Substitutions in a nanobody designed against an actinomycete histidine kinase

The target was a histidine kinase from Actinomycetes, possibly a single domain of the full protein. The site combined a helical surface with neighboring strands and loops, and the binder was a nanobody (VHH) of 119 residues.

Target sequence: MQASSLSTSVEEPHGLAAAVENLSGRSALPVTVDIRLPRRLPLSVETTAYFVIAEALTNAAKHSEANRTEVHARLHTDILALSISDDGVGGATPEAGTGLIGLADRVAVADGRLRISSPQGGPTLLRVESPCR

Starting nanobody: QVQLVESGGGLVQAGGSLRLSCAASGSISSKNNMGWYRQAPGKQRELVATIDNDGTTKYADSVKGRFTISRDNAKNTVYLQMNSLKPEDTAVYYCRHIQFSGYTLEQYWGQGTQVTVSS

Predicted structure:
């Protein structure tokens, strides 16, 4: 009998940090991961954060001419503070096929707030704040 | 910067219809997306439907075929036609407006309108 159980997609990662380290290993760009969370977060928050990070890394690889990315996450007074940045050329807009509206939609489901700054010439900075009850 | 005015909520019997409206005013960017979210007591907020400036729509699976989102760009108004309403559609419905102003994403919410579907 096999002791391990693999019953879901990504086969149920052990929290956000582990999932993001795995994701970063598959990224087309170097990723600096600095996730320091003292506990597991609600599933909806972890899932949303993972999706946001995955989309941000994809956008950096496909649209930004970036050479590197950084992912930072902290828990402050039961609020997940997540940021993803790239050193690319910036200029992200809804028309650029970047999926930014979809990101905002997913963050809203988790009662979070999404902010994006992407001036011409860069950098692109994406921030999420999500309450964790 | 952007104000949202919602109308059209109310009490309706199962199988009935309602039409929600949300008018945006103020400094409206030509690059925007509008839509509707809903939240029932004790549940997480969920997307209902969205529409961008070119008319591209997105629907939650639970409302496909029953709800239709549309917009009038001249009036900066988005509409949600809700047909074949079910008790599980009971929620507060929130209008949401997203736009880019320069290189910064801006997001605005309405105050919400109650929709109650009785059996």
């Amino acid at each position: 009998m096999q002791a391990s159980s693999l019953s879901t997609s990504v086969e149920e990662p052990h929290g956000l940090a582990a999932a993001v380290e795995n994701l970063s290993g598959r990224s087309a760009l170097p990723v600096t991961v600095d996730i320091r969370l003292p506990r597991r977060l609600p599933l909806s928050v972890e899932t949303t954060a993972y999706f946001v990070i995955a989309e941000a890394l994809t956008n950096a690889a496909k649209h930004s001419e970036a050479n590197r990315t950084e992912v930072h996450a902290r828990l402050h007074t039961d609020i997940l503070a997540l940021s993803i940045s790239d050193d690319g050329v910036g200029g992200a807009t809804p028309e650029a096929g970047t999926g930014l509206i979809g990101l905002a939609d997913r963050v809203a489901v988790a009662d979070g707030r999404l902010r994006i700054s992407s001036p011409q010439g860069g950098p692109t900075l994406l921030r999420v704040e999500s309450p964790c009850r | 910067q952007v104000q949202l005015v919602e109308s059209g909520g109310g009490l309706v019997q199962a199988g009935g219809s309602l039409r929600l409206s949300c008018a945006a005013s103020g400094s409206i960017s030509s690059k925007n997306n509008m839509g509707w979210y809903r939240q029932a007591p004790g549940k997480q907020r969920e997307l209902v439907a969205t529409i961008d400036n070119d008319g591209t729509t997105k629907y939650a699976d639970s409302v496909k075929g029953r709800f239709t989102i549309s917009r009038d760009n001249a009036k900066n108004t988005v509409y949600l036609q809700m047909n074949s309403l079910k008790p599980e559609d009971t929620a507060v419905y929130y209008c949401r407006h997203i736009q880019f102003s320069g290189y910064t994403l801006e997001q605005y919410w309405g105050q919400g309108t109650q929709v109650t579907v009785s059996s």

Residues are numbered sequentially along each chain, without an antibody numbering scheme. All structures and binding effects here were computed, and only experiments could confirm them.

At the start, the nanobody's CDR3 lay along the target strand containing I116 and reached the loops around target P94 and S118. Binder K58 and R96 formed salt bridges with target D105 on a helix, and binder K31 formed one with target E95. Each design made one substitution in the baseline, meaning the best design so far, and was compared with it.

With T104I in CDR3, the nanobody's predicted association with the target deteriorated. The threonine had only grazed target I116, and the isoleucine design gave no reliable pose. So slight a contact does little to explain the loss, and the threonine stayed.

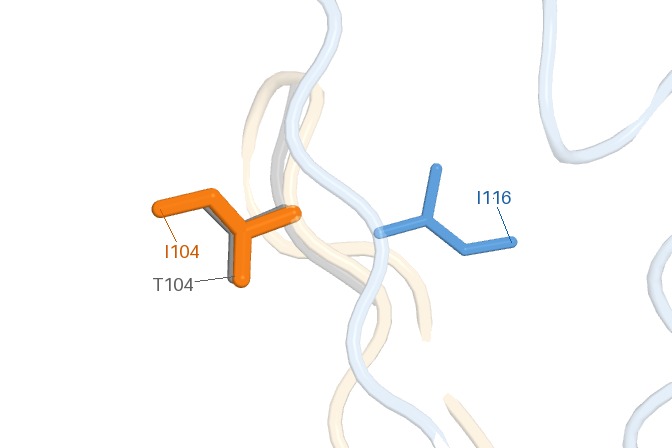
Binder substitution T104I beside target I116, with the old side chain in gray, the new one in orange and target residues in blue. In every panel, a dashed line is a polar contact in that particular model; the text counts only contacts that most of the models share.

Binding after R96K, also in CDR3, was predicted to be weaker. Arginine had formed a salt bridge with target D105, whereas the lysine design could not be placed with confidence. Lysine keeps the positive charge, so arginine's longer reach and flat, hydrogen-bonding guanidinium group may have mattered too.

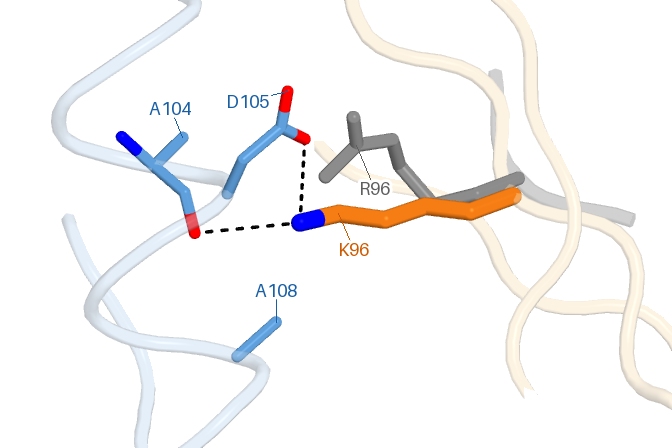
Binder substitution R96K with target A104, D105 and A108.

Against the baseline, Y103K was computed to bind far more weakly. This CDR3 tyrosine had rested against target G91, S118, P119 and Q120, with a hydrogen bond to Q120 and a backbone-to-backbone one to S118. No dependable pose emerged with lysine. A long, charged side chain may have been a poor match for these uncharged loop residues.

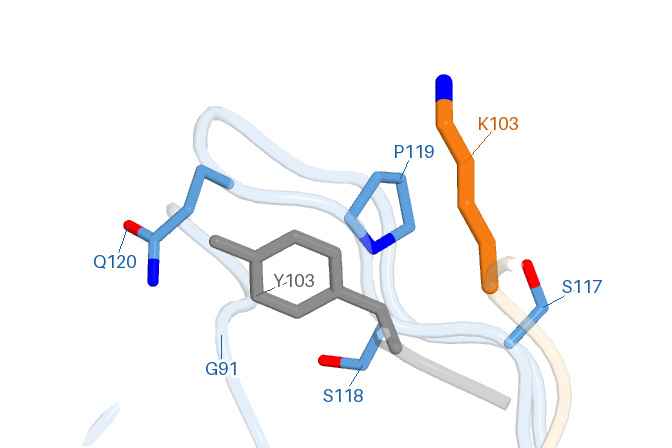
Binder substitution Y103K with target G91 and S117 through Q120.

Once R96Y was made, the nanobody was expected to grip the target far more loosely than the baseline did. Tyrosine cannot replace the salt bridge to target D105, and the complex had no trustworthy arrangement. Losing the charge altogether plausibly explains why this cost more than lysine had. Arginine was retained.

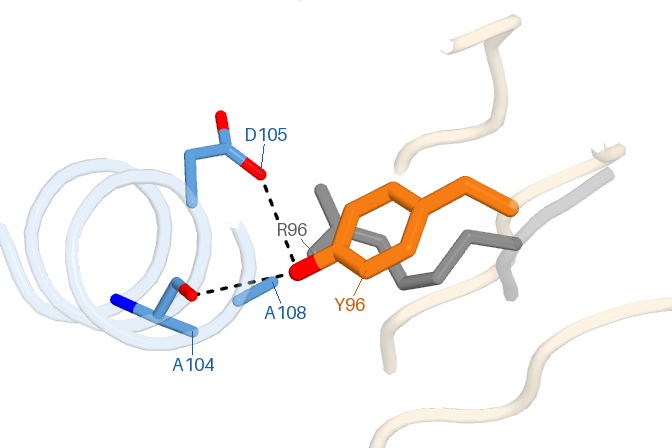
Binder substitution R96Y with target A104, D105 and A108.

In the F100W variant, the nanobody's modelled hold on the target was stronger. At this CDR3 position, phenylalanine had lain against target T93, P94 and L100. Tryptophan instead met target P94, E95 and I101 and hydrogen-bonded to E95. Its indole offers both a broader surface and an NH donor, which probably suited a spot where nonpolar and acidic residues adjoin.

Elsewhere, binder Q44 gained contact with target V109 and binder I98 with target A104, while binder L105 traded side-chain packing on target I116 for target L100. This design became the baseline.

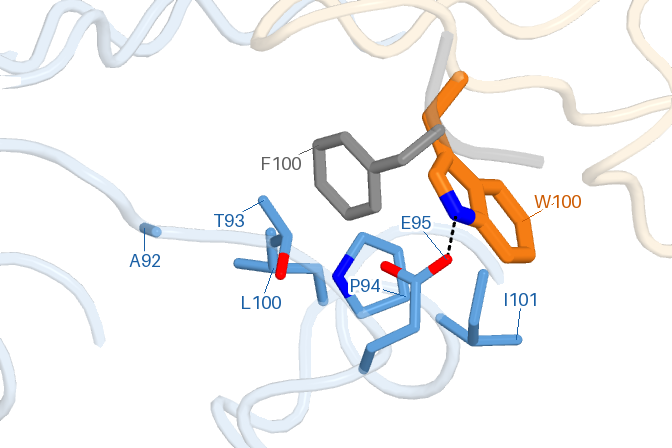
Binder substitution F100W with target A92 through E95, L100 and I101.

The W100S design had far weaker predicted binding than the new baseline. Serine is too small to span target P94, E95 and I101 as tryptophan had, and no reliable pose was found. A hydrogen-bonding group without the large ring was apparently not enough.

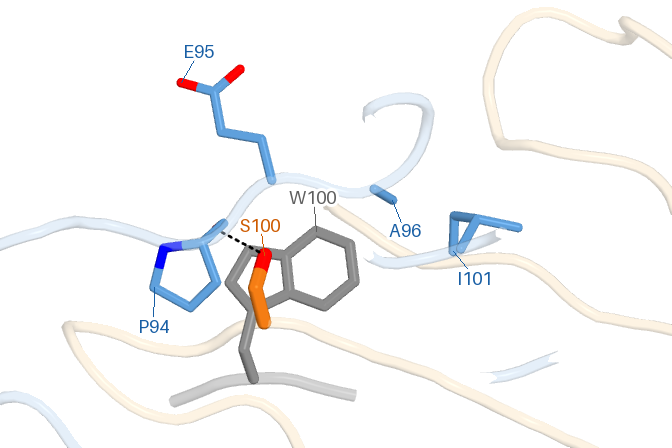
Binder substitution W100S with target P94, E95, A96 and I101.

With Y103G, the computed association improved. Tyrosine had by now been touching target G91, T93, S118, P119 and Q120, and glycine kept only the backbone hydrogen bond to S118. The contacts alone do not explain a gain from so much lost packing. Glycine can adopt backbone angles that strain other residues, so it may have let CDR3 turn more comfortably while preserving that bond. The substitution was carried forward.

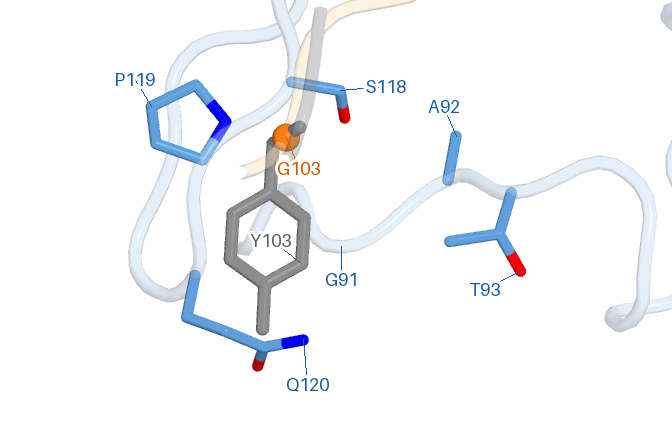
Binder substitution Y103G with target G91 through T93 and S118 through Q120.

Modelled binding after N33Q, in CDR1, was weaker. Asparagine had sat against target I101, which the longer glutamine hardly reached. The salt bridge from binder K58 to target D105 also disappeared, as did packing of binder I98 on target A104 and binder L105 on target L114. The extra methylene may have shifted the fit well beyond its own position.

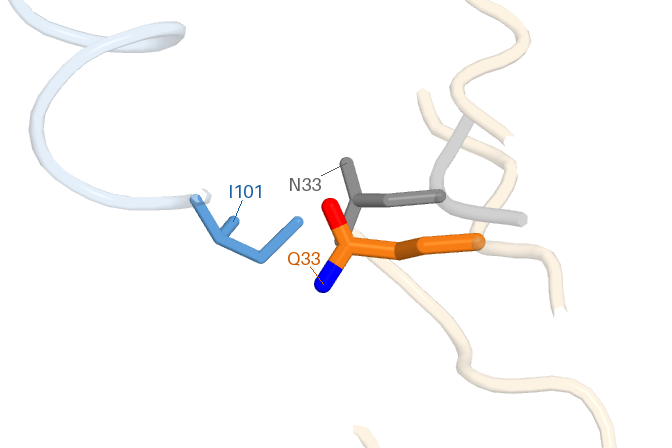
Binder substitution N33Q beside target I101.

Compared with the baseline, G103S was predicted to bind more weakly. Serine kept the backbone bond to target S118 and added contact with target P119. However, binder K31 lost its salt bridge to target E95, and binder L105 and E106 lost their packing on target L114 and R115, respectively. Even a small side chain here seemed to unsettle the loop, so glycine stayed.

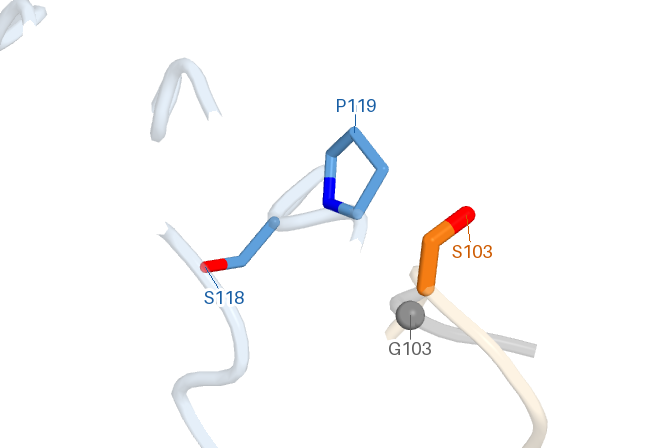
Binder substitution G103S with target S118 and P119.

Once Q107M was made in CDR3, the nanobody was expected to grip more tightly than the baseline did. Glutamine had hydrogen-bonded to the backbone of target G112. Methionine gave that up and settled against target A104, V107 and L114, while the backbone-to-backbone bond with L114 survived. A flexible, nonpolar side chain probably suited this hydrophobic patch between helix and strand better than an amide did. This design became the baseline.

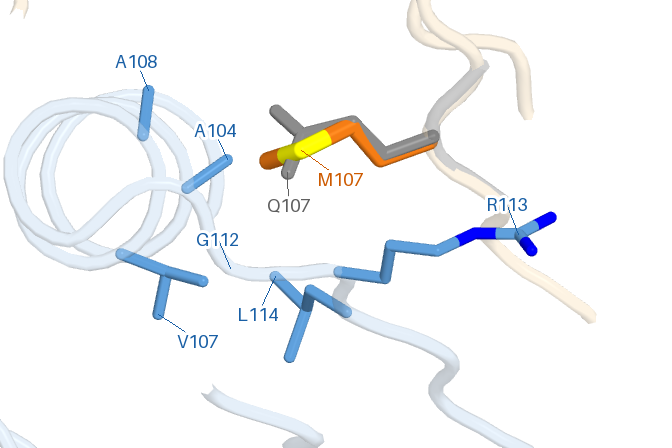
Binder substitution Q107M with target A104, V107, A108 and G112 through L114.

In the L105D variant, the predicted hold on the target was far weaker. This CDR3 leucine had nestled among target P94, L100 and L114, with its backbone bonded to target I116. The aspartate design yielded no credible pose. Burying a carboxylate among nonpolar groups strips away its water without supplying a partner, a likely reason for the loss.

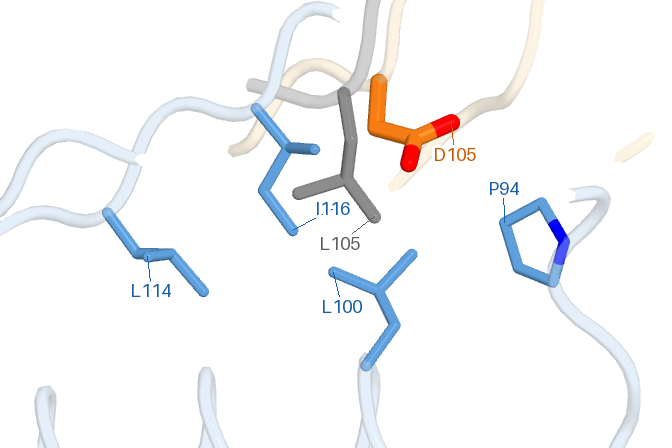
Binder substitution L105D with target P94, L100, L114 and I116.

The N33I design was computed to bind far more weakly than the baseline. Isoleucine touched target I101 just as asparagine had, although binder M107 lost its packing on target L114. These changes hardly account for so large a drop, but they show that facing a hydrophobic residue did not make a hydrophobic substitution favorable.

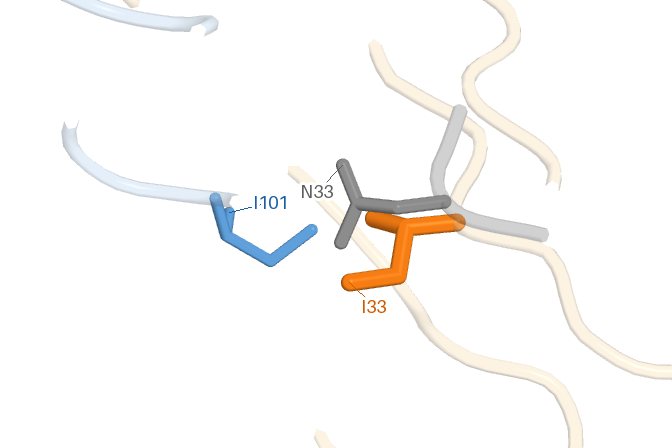
Binder substitution N33I beside target I101.

With W100H, the modelled association deteriorated sharply, and the nanobody's placement became uncertain. Histidine is aromatic and can donate a hydrogen bond, but it is smaller and more polar than tryptophan. It probably could not cover target P94 and I101 while also engaging target E95.

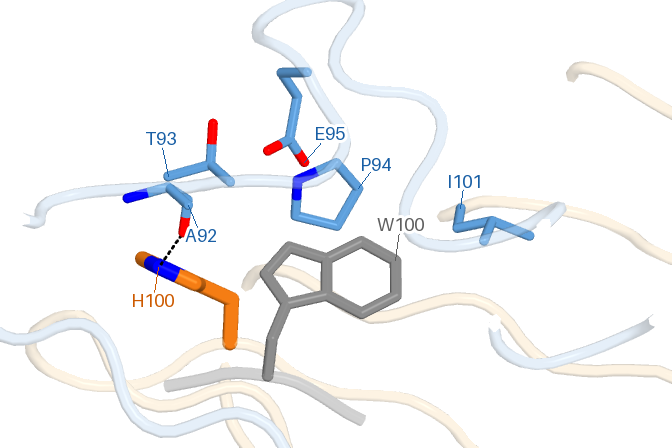
Binder substitution W100H with target A92 through E95 and I101.

Binding after N33Y was predicted to be weaker. Tyrosine preserved the contact with target I101, so the contacts offer no clear reason. Glutamine, isoleucine and tyrosine are all bulkier than asparagine, which suggests limited room or a role for asparagine in shaping CDR1.

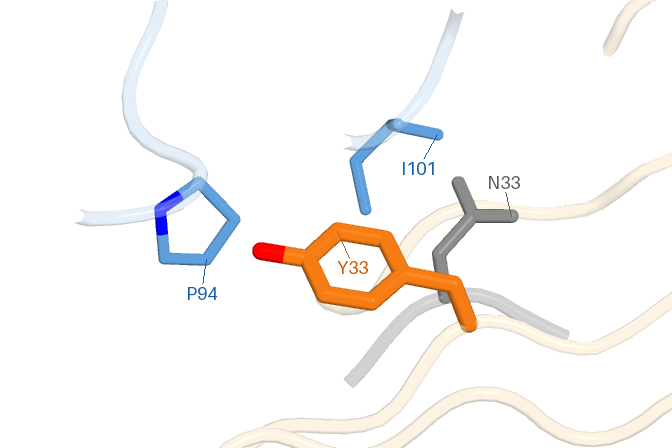
Binder substitution N33Y with target P94 and I101.

Set against the baseline, the reversion W100F had weaker computed binding. Phenylalanine lay against target T93 and P94, giving up tryptophan's contact with target I101 and its hydrogen bond to target E95. New packing between binder T104 and target R115 did not compensate. Tryptophan's advantage thus held even after the other changes to CDR3.

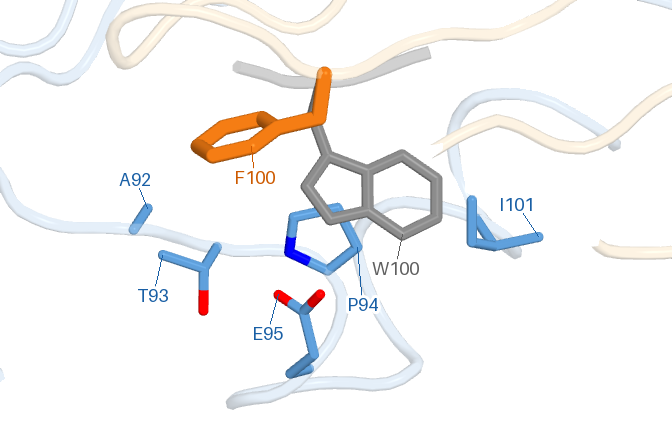
Binder substitution W100F with target A92 through E95 and I101.

Once I98L was made in CDR3, the predicted grip was tighter than the baseline's. Both side chains packed against target I101 and A104, so no new partner explains the gain. Leucine branches one carbon farther from the backbone than isoleucine and may simply have fitted the helix surface better. The substitution was kept.

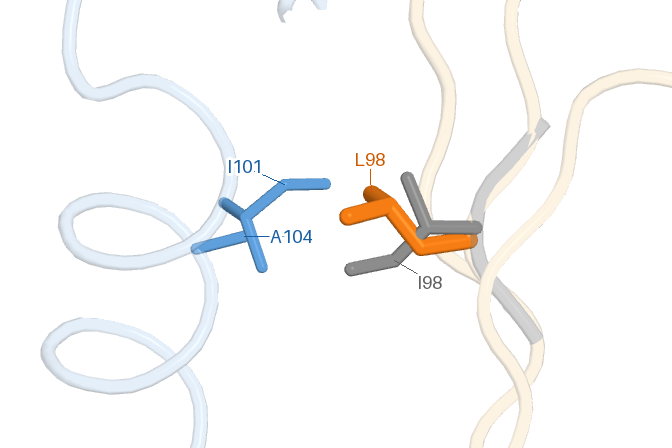
Binder substitution I98L with target I101 and A104.

In the G103N variant, the modelled hold was weaker. Asparagine retained the backbone bond to target S118, packed against target S118 and P119, and hydrogen-bonded to the backbone of target A92. Binder W100 gained contact with target A92 and L100, and binder M107 with target A108. Yet binder W100 no longer packed on target E95, and binder L105 lost target P94 and L114. As with serine, local gains seemed to come at the expense of the rest of the loop.

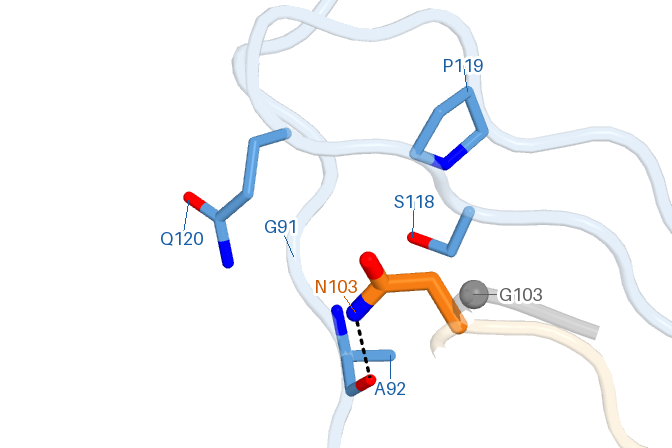
Binder substitution G103N with target G91, A92 and S118 through Q120.

The L105Y design had far weaker predicted binding than the baseline. Tyrosine kept leucine's packing on target P94, L100 and I116 and the backbone bond to I116, but lost target L114. Binder Q44 also lost its hydrogen bond to the backbone of target V109, while binder L98 and W100 stopped packing on target I101 and E95, respectively. The larger ring may have fitted the hollow poorly and displaced its neighbors.

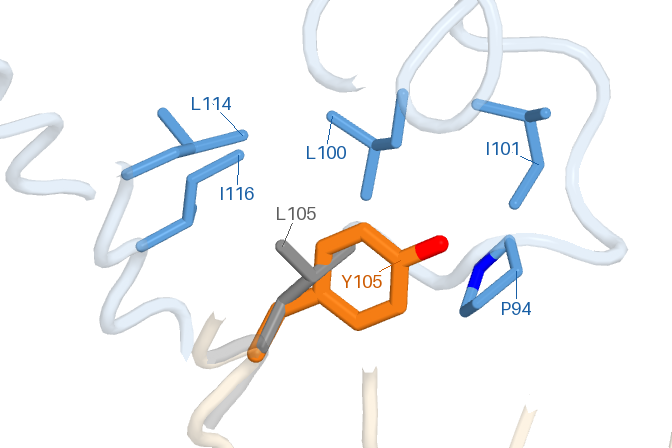
Binder substitution L105Y with target P94, L100, I101, L114 and I116.

The best design overall therefore carried I98L, F100W, Y103G and Q107M. It was predicted to bind far better than the starting nanobody, and its interface was modelled with confidence.

Final nanobody: QVQLVESGGGLVQAGGSLRLSCAASGSISSKNNMGWYRQAPGKQRELVATIDNDGTTKYADSVKGRFTISRDNAKNTVYLQMNSLKPEDTAVYYCRHLQWSGGTLEMYWGQGTQVTVSS

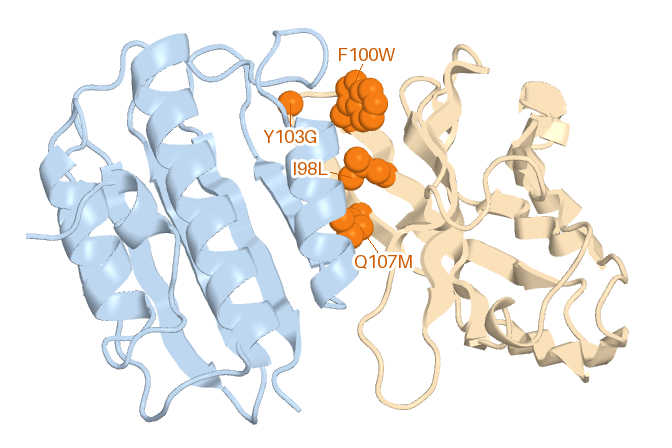
The final complex, with the target in pale blue, the binder in pale orange and the side chains that differ from the start as orange spheres.

Taken together, the predictions favored a CDR3 whose backbone paired with the target, through binder G103, L105 and M107 bonding to target S118, I116 and L114, respectively. Its side chains did best when they matched the nonpolar surface in shape: leucine at binder 98 against the helix, leucine at 105 in the hollow by target L100, and methionine at 107 between helix and strand. Binder 100 favored tryptophan, which covered target P94 and I101 while hydrogen-bonding to target E95, and binder 103 favored glycine.

Among the charged contacts, the predictions favored arginine at binder 96 opposite target D105, which binder K58 and Y37 also engaged. Binder K31, R45 and E106 formed salt bridges with target E95, D111 and R115, respectively, and framework residues Q44 and W109 added packing, although of all these positions only 96 was varied. The predictions disfavored replacing that arginine, shrinking binder W100, adding a side chain at 103, putting an acid or a bulky ring at 105, enlarging N33, or exchanging T104 for isoleucine.